The target was chimpanzee NADH dehydrogenase [ubiquinone] 1 alpha subcomplex subunit 5.

Target sequence: AGVLKKTTGLVGLAVCNTPHERLRILYTKILDVLEEIPKNAAYRKYTEQITNEKLAMVKAEPDVKKLEDQLQGGQLEEVILQAEHELNLARKMREWKLWEPLVEEPPADQWKWPI

Starting antibody Fv, numbered sequentially along each chain: VH: EVQLVESGGGLVQPGGSLRLSCAASGFTFSSFEMNWVRQAPGKGLEWVGEIEPPFVGTTTHYAESVKGRFTISRDDSKNSLYLQMNSLKTEDTAVYYCARLDDYYFDPDSENESESPWGQGTTVTVSS VL: DIVMTQTPLSLSVTPGQPASISCKSSQSLQTSSGNDKLNWVLQKPGQSPQRLIYEVSKRDSGVPDRFSGSGSGTDFTLKISRVEAEDVGVYYCMQSKFGYTFGQGTKLEIK

Computed backbone of the complex, before any changes:
Amino acid sequence: AGVLKKTTGLVGLAVCNTPHERLRILYTKILDVLEEIPKNAAYRKYTEQITNEKLAMVKAEPDVKKLEDQLQGGQLEEVILQAEHELNLARKMREWKLWEPLVEEPPADQWKWPI
Amino acid sequence: EVQLVESGGGLVQPGGSLRLSCAASGFTFSSFEMNWVRQAPGKGLEWVGEIEPPFVGTTTHYAESVKGRFTISRDDSKNSLYLQMNSLKTEDTAVYYCARLDDYYFDPDSENESESPWGQGTTVTVSS
Amino acid sequence: DIVMTQTPLSLSVTPGQPASISCKSSQSLQTSSGNDKLNWVLQKPGQSPQRLIYEVSKRDSGVPDRFSGSGSGTDFTLKISRVEAEDVGVYYCMQSKFGYTFGQGTKLEIK
Repeated sequence: AGVLKKTTGLVGLAVCNTPHERLRILYTKILDVLEEIPKNAAYRKYTEQITNEKLAMVKAEPDVKKLEDQLQGGQLEEVILQAEHELNLARKMREWKLWEPLVEEPPADQWKWPI
Repeated sequence: EVQLVESGGGLVQPGGSLRLSCAASGFTFSSFEMNWVRQAPGKGLEWVGEIEPPFVGTTTHYAESVKGRFTISRDDSKNSLYLQMNSLKTEDTAVYYCARLDDYYFDPDSENESESPWGQGTTVTVSS
Repeated sequence: DIVMTQTPLSLSVTPGQPASISCKSSQSLQTSSGNDKLNWVLQKPGQSPQRLIYEVSKRDSGVPDRFSGSGSGTDFTLKISRVEAEDVGVYYCMQSKFGYTFGQGTKLEIK
């Protein structure tokens, strides 16, 4: 159960009437993407731990205000935005294999892509 | 209370097109990925594709057998899911279901409840 | 590309007797965060499919406790402790770790 409010007080950040549902979906999606990243990658270890902790809080705490206090990310709408950004990052990490160390820095004039 | 109702099936010639619809009710449609699954006569279930909700990017994924020919879309203001089928082949003949296939848990009380609703299906026949 | 293989493909059971269906995945369905992503779906004659079990062993609401799932990694089993007439249908395993993939189905009939 959440507290119904008409605004978050933040520009461009609308109220979410179902924040627990939204967060469970987002955190679950993040964990799913992380399964495709090697277990020994630092990004995966780090993000998986934090995401599991947050998912557990969302599952255990039905009160919006108490959950906001536990998550320490601001209003749940702000936490949702943070989770959306993390999901996008996880997808880019998987797609571009950004967990791998660079073999070599490219020369400065290699910004042109093949055509 | 949760319902998914498919429509738009029918008879179409090879090479033709058809658009299926799925009307959803009884849950917050905009929160969930939605799936199409098909079943050819006398055959098993085959996943066709999925579309994610807007807040996770609204991306689509398709089975290899339909890529480039089928397009999944959604209209969250109408609680509706769509499947546009182009360049139809006889092997596309099937009953088409819309479904939620995820295993999300949404009840924080002592009961573990997860829902996986399926529609009743709509029949597509591709034949000359 | 995950292949889901079920055995047997057909099963004829006397009412009241147990039944067992095996499902093998070509890749591990284990996750580091929890349960393996293996589901069981039943399609009764003339009806739409319905999920029975998710995360290997968790029953959906309303599914009788005579249905149980077990297994891990690549090998999974659905058991029905006492088959009843209403259990007739086709049982599919479905992986949900790498998109979705169904097994071929196992048809359960009553002798």

All structures and binding changes here came from a model's prediction of each variant's interface, and none was measured.

The first candidate combined heavy-chain E52D, F55I and Y105Q with light-chain T31N. E52 had formed salt bridges with target K29 and R91, while F55 lay against R22, I25 and L26. Y105 had grazed target R24, and T31 had rested on E35. Predicted binding was sharply reduced, and no reliable pose emerged. Shortening the acid and removing the F55 ring may have undermined the same patch.

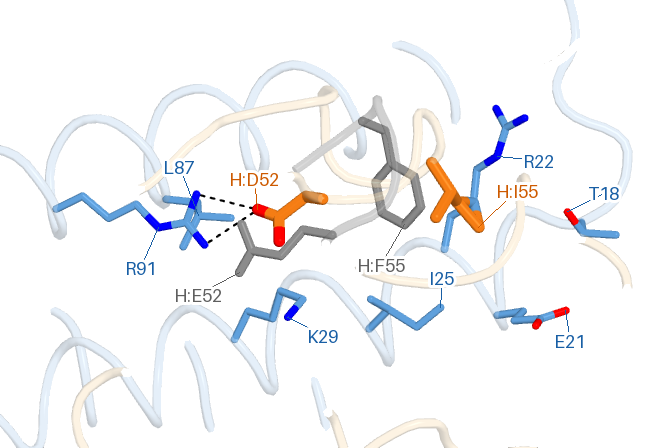
Heavy-chain F55I and E52D near target I25, K29 and R91, with old side chains gray, new ones orange and target residues blue. Each close-up shows one of several predicted models, with close polar atoms joined by dashes; the text follows the consensus of the predictions, so the two can differ.

Next came heavy-chain E52W and P108Q with light-chain T31R and K97N. E52 had bridged target K29 and R91, P108 had brushed K59, and both light-chain residues had met E35, K97 through a salt bridge. The calculation disfavored this set. Q108 reached target R24 and V58, and R31 paired with D32, but W52 merely leaned on K29 and N97 made no lasting contact. The lost salt bridges probably outweighed the gains.

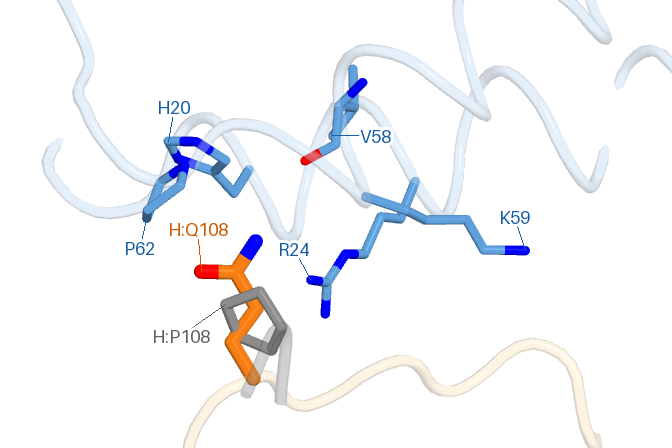
Heavy-chain P108Q near target R24, V58 and K59.

Heavy-chain S31D was then tried with light-chain T31R and S32L. S31 had hydrogen-bonded to target E21, T31 had touched E35, and S32 had hydrogen-bonded to E35, R44 and E48. This candidate was predicted to bind better and replaced the starting design as the parent. D31 formed a salt bridge with target R22, and L32 packed against L31, E35 and E48 while keeping its backbone bond to E35. Those changes were the likelier contributors, since light-chain R31 only skimmed the surface.

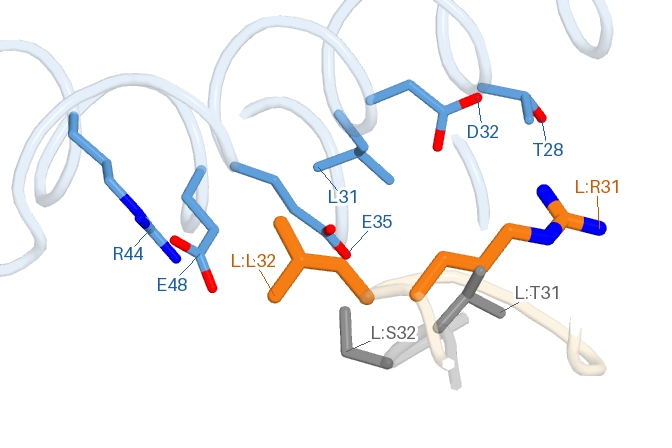
Light-chain S32L and T31R near target L31, E35 and E48, with the parent overlaid on the new pose.

Another candidate carried heavy-chain V56K, Y105S and F106Y with light-chain L32M. V56 had nestled against target L26, K29 and L87, both aromatics had grazed R24, and L32 had covered L31, E35 and E48. It was predicted to bind far worse. With no trustworthy pose, the cause was uncertain, though a lysine beside target K29 and R91 could have been repelled.

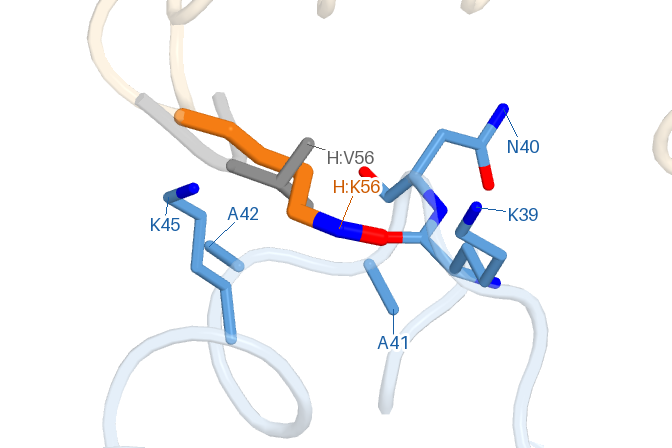
Heavy-chain V56K with target K39, N40 and K45, the parent overlaid on the new pose.

Heavy-chain P54K and E113F changed two residues that had no steady hold on the target. Predicted binding improved, and both were carried forward. K54 still made no lasting contact, and F113 only brushed target E21 and R24. The benefit may have been indirect: heavy-chain S30 and D31 gained hydrogen bonds to target R22 and T18, respectively, and light-chain L32 reached target L34.

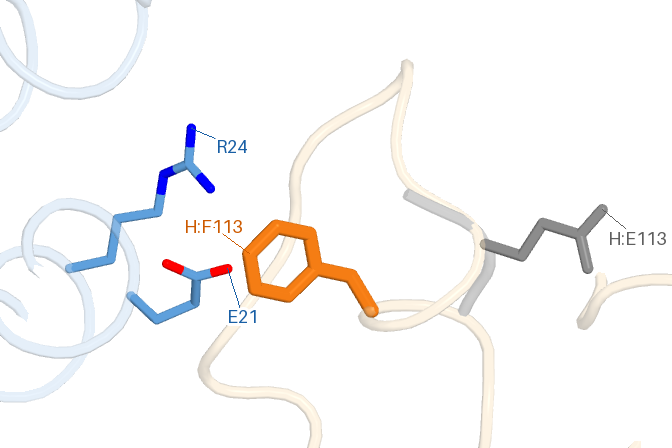
Heavy-chain E113F near target E21 and R24, with the parent overlaid on the new pose.

Heavy-chain V56L was paired with light-chain S33N. V56 had touched target K29 and bonded to R91 through its backbone, while S33 had rested on T28 and L31. Predicted binding was essentially unchanged, so the parent stayed. L56 added contact with target I25 and L26, but the recently gained bonds to R22 and T18 disappeared, perhaps cancelling the benefit.

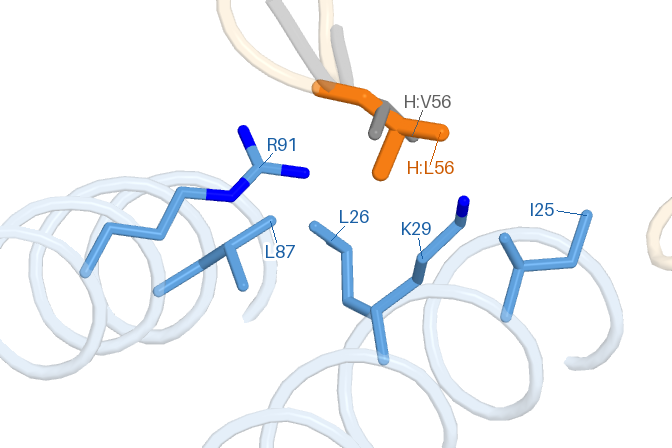
Heavy-chain V56L among target I25, L26, K29 and R91.

Heavy-chain V56L returned with heavy-chain Y105T and F106V and light-chain Q30L. V56 and Y105 had packed against target K29 and I25, respectively, while F106 grazed R24 and Q30 grazed E35. The calculation showed no clear preference. L56 again spread onto target I25 and L26, V106 met R24, and T105 made only glancing contact. Neither aromatic ring appeared essential in this setting.

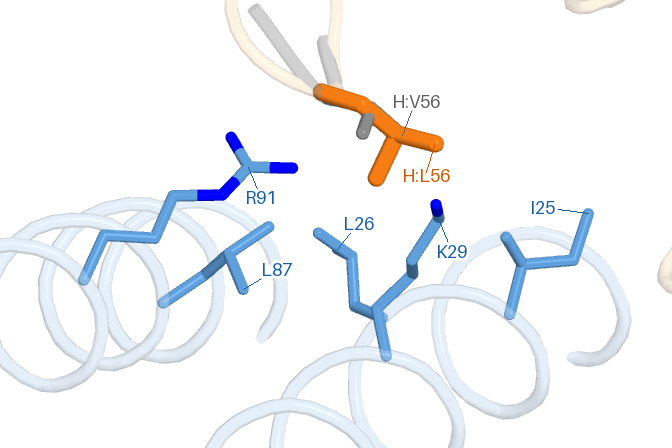
Heavy-chain V56L beside target I25, L26 and L87.

Heavy-chain S30W and D31S came with light-chain R31A. S30 had bonded to target R22, D31 had held T18 and R22, and R31 had skimmed T28, D32 and E35. The mutations were predicted to destabilize the complex greatly. W30 lay against target R22, but the salt bridge was gone, and heavy-chain D107 sat close to the like-charged target E21. Both electrostatic changes plausibly hurt.

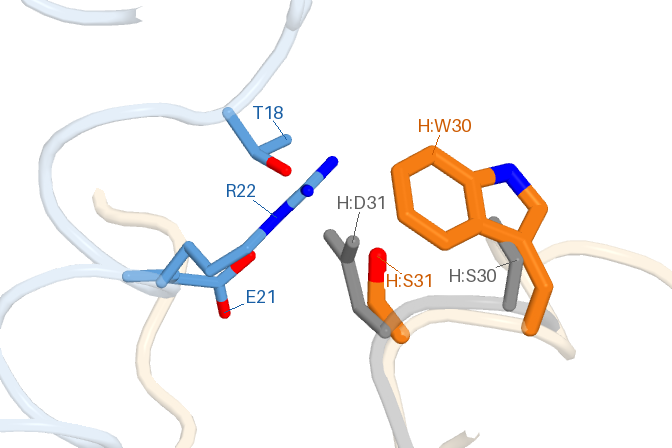
Heavy-chain D31S and S30W near target T18, E21 and R22.

The next candidate combined heavy-chain D31S, Y104A and F106Q. D31 had engaged target T18 and R22, Y104 had covered T28 and K29, and F106 had brushed R24. Predicted binding was reduced. S31 bonded to target E21 instead, A104 scarcely reached T28, and Q106 lost touch. Giving up the salt bridge and the tyrosine's broad surface probably explained the decline, though their shares could not be separated.

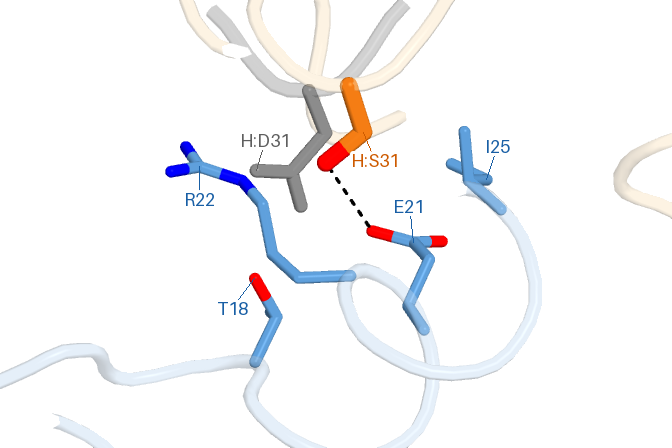
Heavy-chain D31S near target T18, E21, R22 and I25.

Heavy-chain E52D, V56W and F113W were joined by light-chain R31H. E52 and V56 had both engaged target K29 and R91, whereas F113 and R31 had made only light contacts. The calculation strongly disfavored this candidate. Both tryptophans found packing partners and H31 bonded to target D32, but D52 lost both salt bridges and heavy-chain F55 slipped off target I25. Aspartate has glutamate's charge but is one carbon shorter, so reach probably mattered.

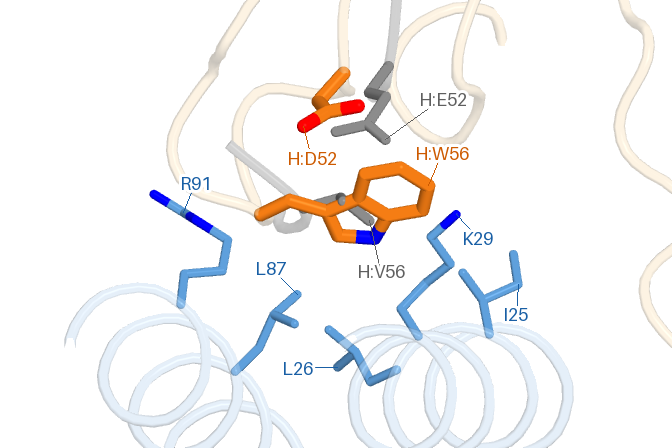
Heavy-chain V56W and E52D near target K29, L87 and R91.

Heavy-chain V56L appeared again, now with heavy-chain E115R. V56 had sat against target K29, and E115 had no regular partner. This candidate was predicted to bind about as well as the parent. R115 stayed unengaged, and L56 repeated its apparent trade, with more packing on target I25 and L26 but hydrogen bonds to T18 and R22 lost elsewhere.

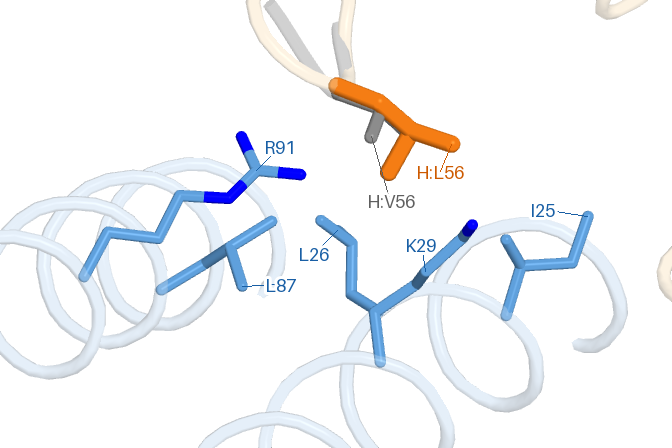
Heavy-chain V56L with target I25, L26 and K29.

Heavy-chain S30Y and D31E altered the pair that had held target R22 and T18. Together they were predicted to destabilize the complex. Y30 found no stable contact, and E31 sat near the negative target E21 without a salt bridge to R22. Here the longer acid seemed to misplace the charge, though the tyrosine may also have contributed.

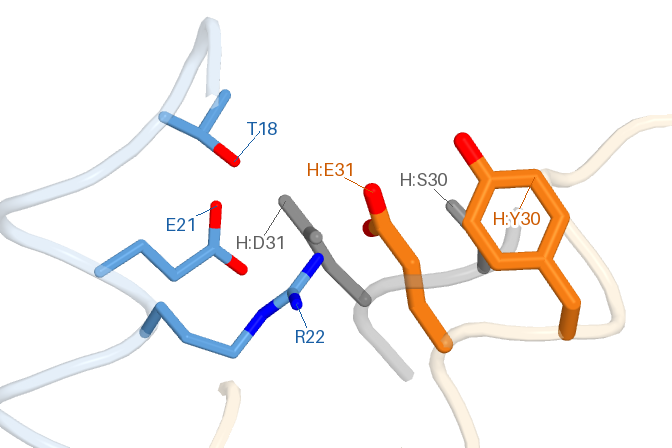
Heavy-chain D31E and S30Y near target T18, E21 and R22.

Heavy-chain V56Q and D107W replaced a valine lying against target K29 and an aspartate at the edge of R24. The pair was predicted to bind worse. Q56 hydrogen-bonded to target K29, and W107 packed against R24 and K59. However, the bonds to T18 and R22 were lost and heavy-chain D109 approached target E21, which may have cost more than the new contacts supplied.

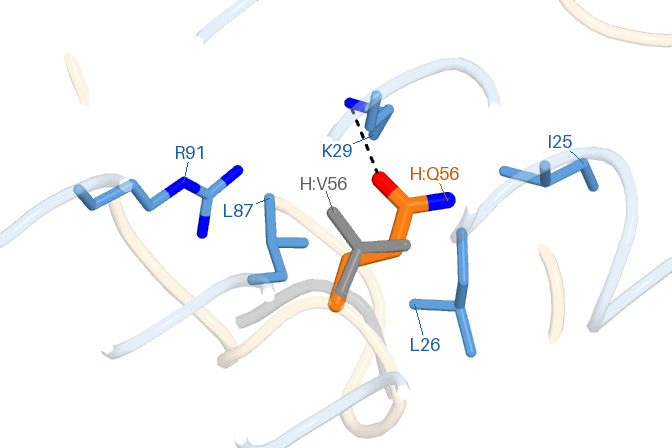
Heavy-chain V56Q near target L26, K29 and R91.

Heavy-chain E33D and T58G were combined with light-chain L32T and K37R. In the parent, only L32 had made steady contact, with target L31, L34, E35 and E48. The calculation favored this candidate, and it became the parent. D33 formed a salt bridge with target K29, R37 formed one with D32, and T32 hydrogen-bonded to R44 and E35 while touching E48. These polar contacts likely outweighed the loss of the bridge between light-chain K97 and target E35, although no mutation was tested alone.

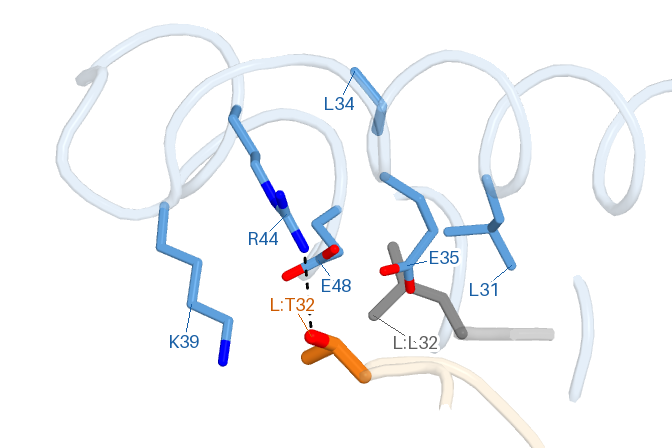
Light-chain L32T near target E35, R44 and E48.

Heavy-chain F106G and light-chain T32D followed. F106 had by now settled against target R24 and K59, and T32 had engaged E35, R44 and E48. Predicted binding hardly moved, and the parent was kept. D32 on the light chain gained salt bridges with target K39 and R44 but sat near the acidic E35, while G106 lost the ring's contacts. Gains and losses apparently balanced.

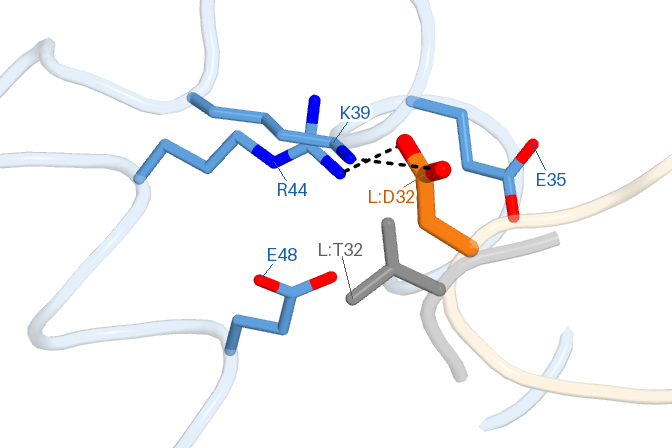
Light-chain T32D among target E35, K39, R44 and E48.

Heavy-chain V56L was also tried with light-chain T32S. V56 had packed against target L26, K29 and L87, and T32 had touched E48 alongside its bonds to E35 and R44. Predicted binding was reduced. S32 kept those bonds but lost target E48, while L56 exchanged L87 for I25, which heavy-chain F55 no longer covered. Earlier V56L candidates had been neutral, pointing to threonine's missing methyl group, though leucine may have fitted this parent less well.

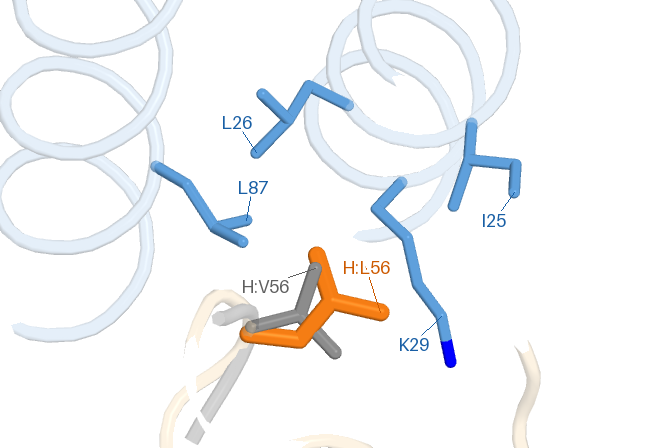
Heavy-chain V56L near target I25, L26, K29 and L87.

The best design overall carried heavy-chain S31D, E33D, P54K, T58G and E113F with light-chain T31R, S32T and K37R. It was predicted to bind far better than the starting antibody, with a confidently modelled interface.

Final sequence: VH: EVQLVESGGGLVQPGGSLRLSCAASGFTFSDFDMNWVRQAPGKGLEWVGEIEPKFVGGTTHYAESVKGRFTISRDDSKNSLYLQMNSLKTEDTAVYYCARLDDYYFDPDSENFSESPWGQGTTVTVSS VL: DIVMTQTPLSLSVTPGQPASISCKSSQSLQRTSGNDRLNWVLQKPGQSPQRLIYEVSKRDSGVPDRFSGSGSGTDFTLKISRVEAEDVGVYYCMQSKFGYTFGQGTKLEIK

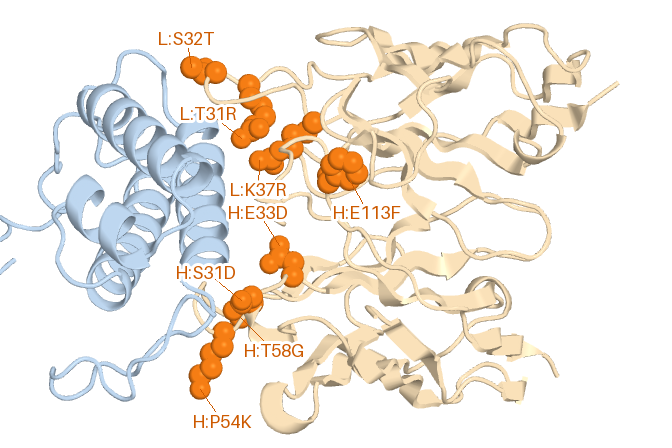
The whole final complex, with the target pale blue, the binder pale orange and side chains that differ from the start as orange spheres.

The predictions favored well-placed charges around a hydrophobic patch. On the heavy chain, that meant D31 facing target R22, D33 facing K29, and the longer E52 spanning K29 and R91. Aromatic F55 and Y104 and a modest aliphatic residue at position 56 covered the surface around target I25, L26, T28 and L87. On the light chain, the favored design placed arginines at 31 and 37 against target D32, and threonine at 32 against E35, R44 and E48.

The calculation disfavored candidates that replaced heavy-chain E52 or D31, even with the other acid, trimmed F55 or Y104, or put a charged, polar or very bulky residue at position 56. Those mutations always came with others, so each lesson remained an inference, but added bulk repeatedly failed to make up for losing the E52 or D31 salt bridges.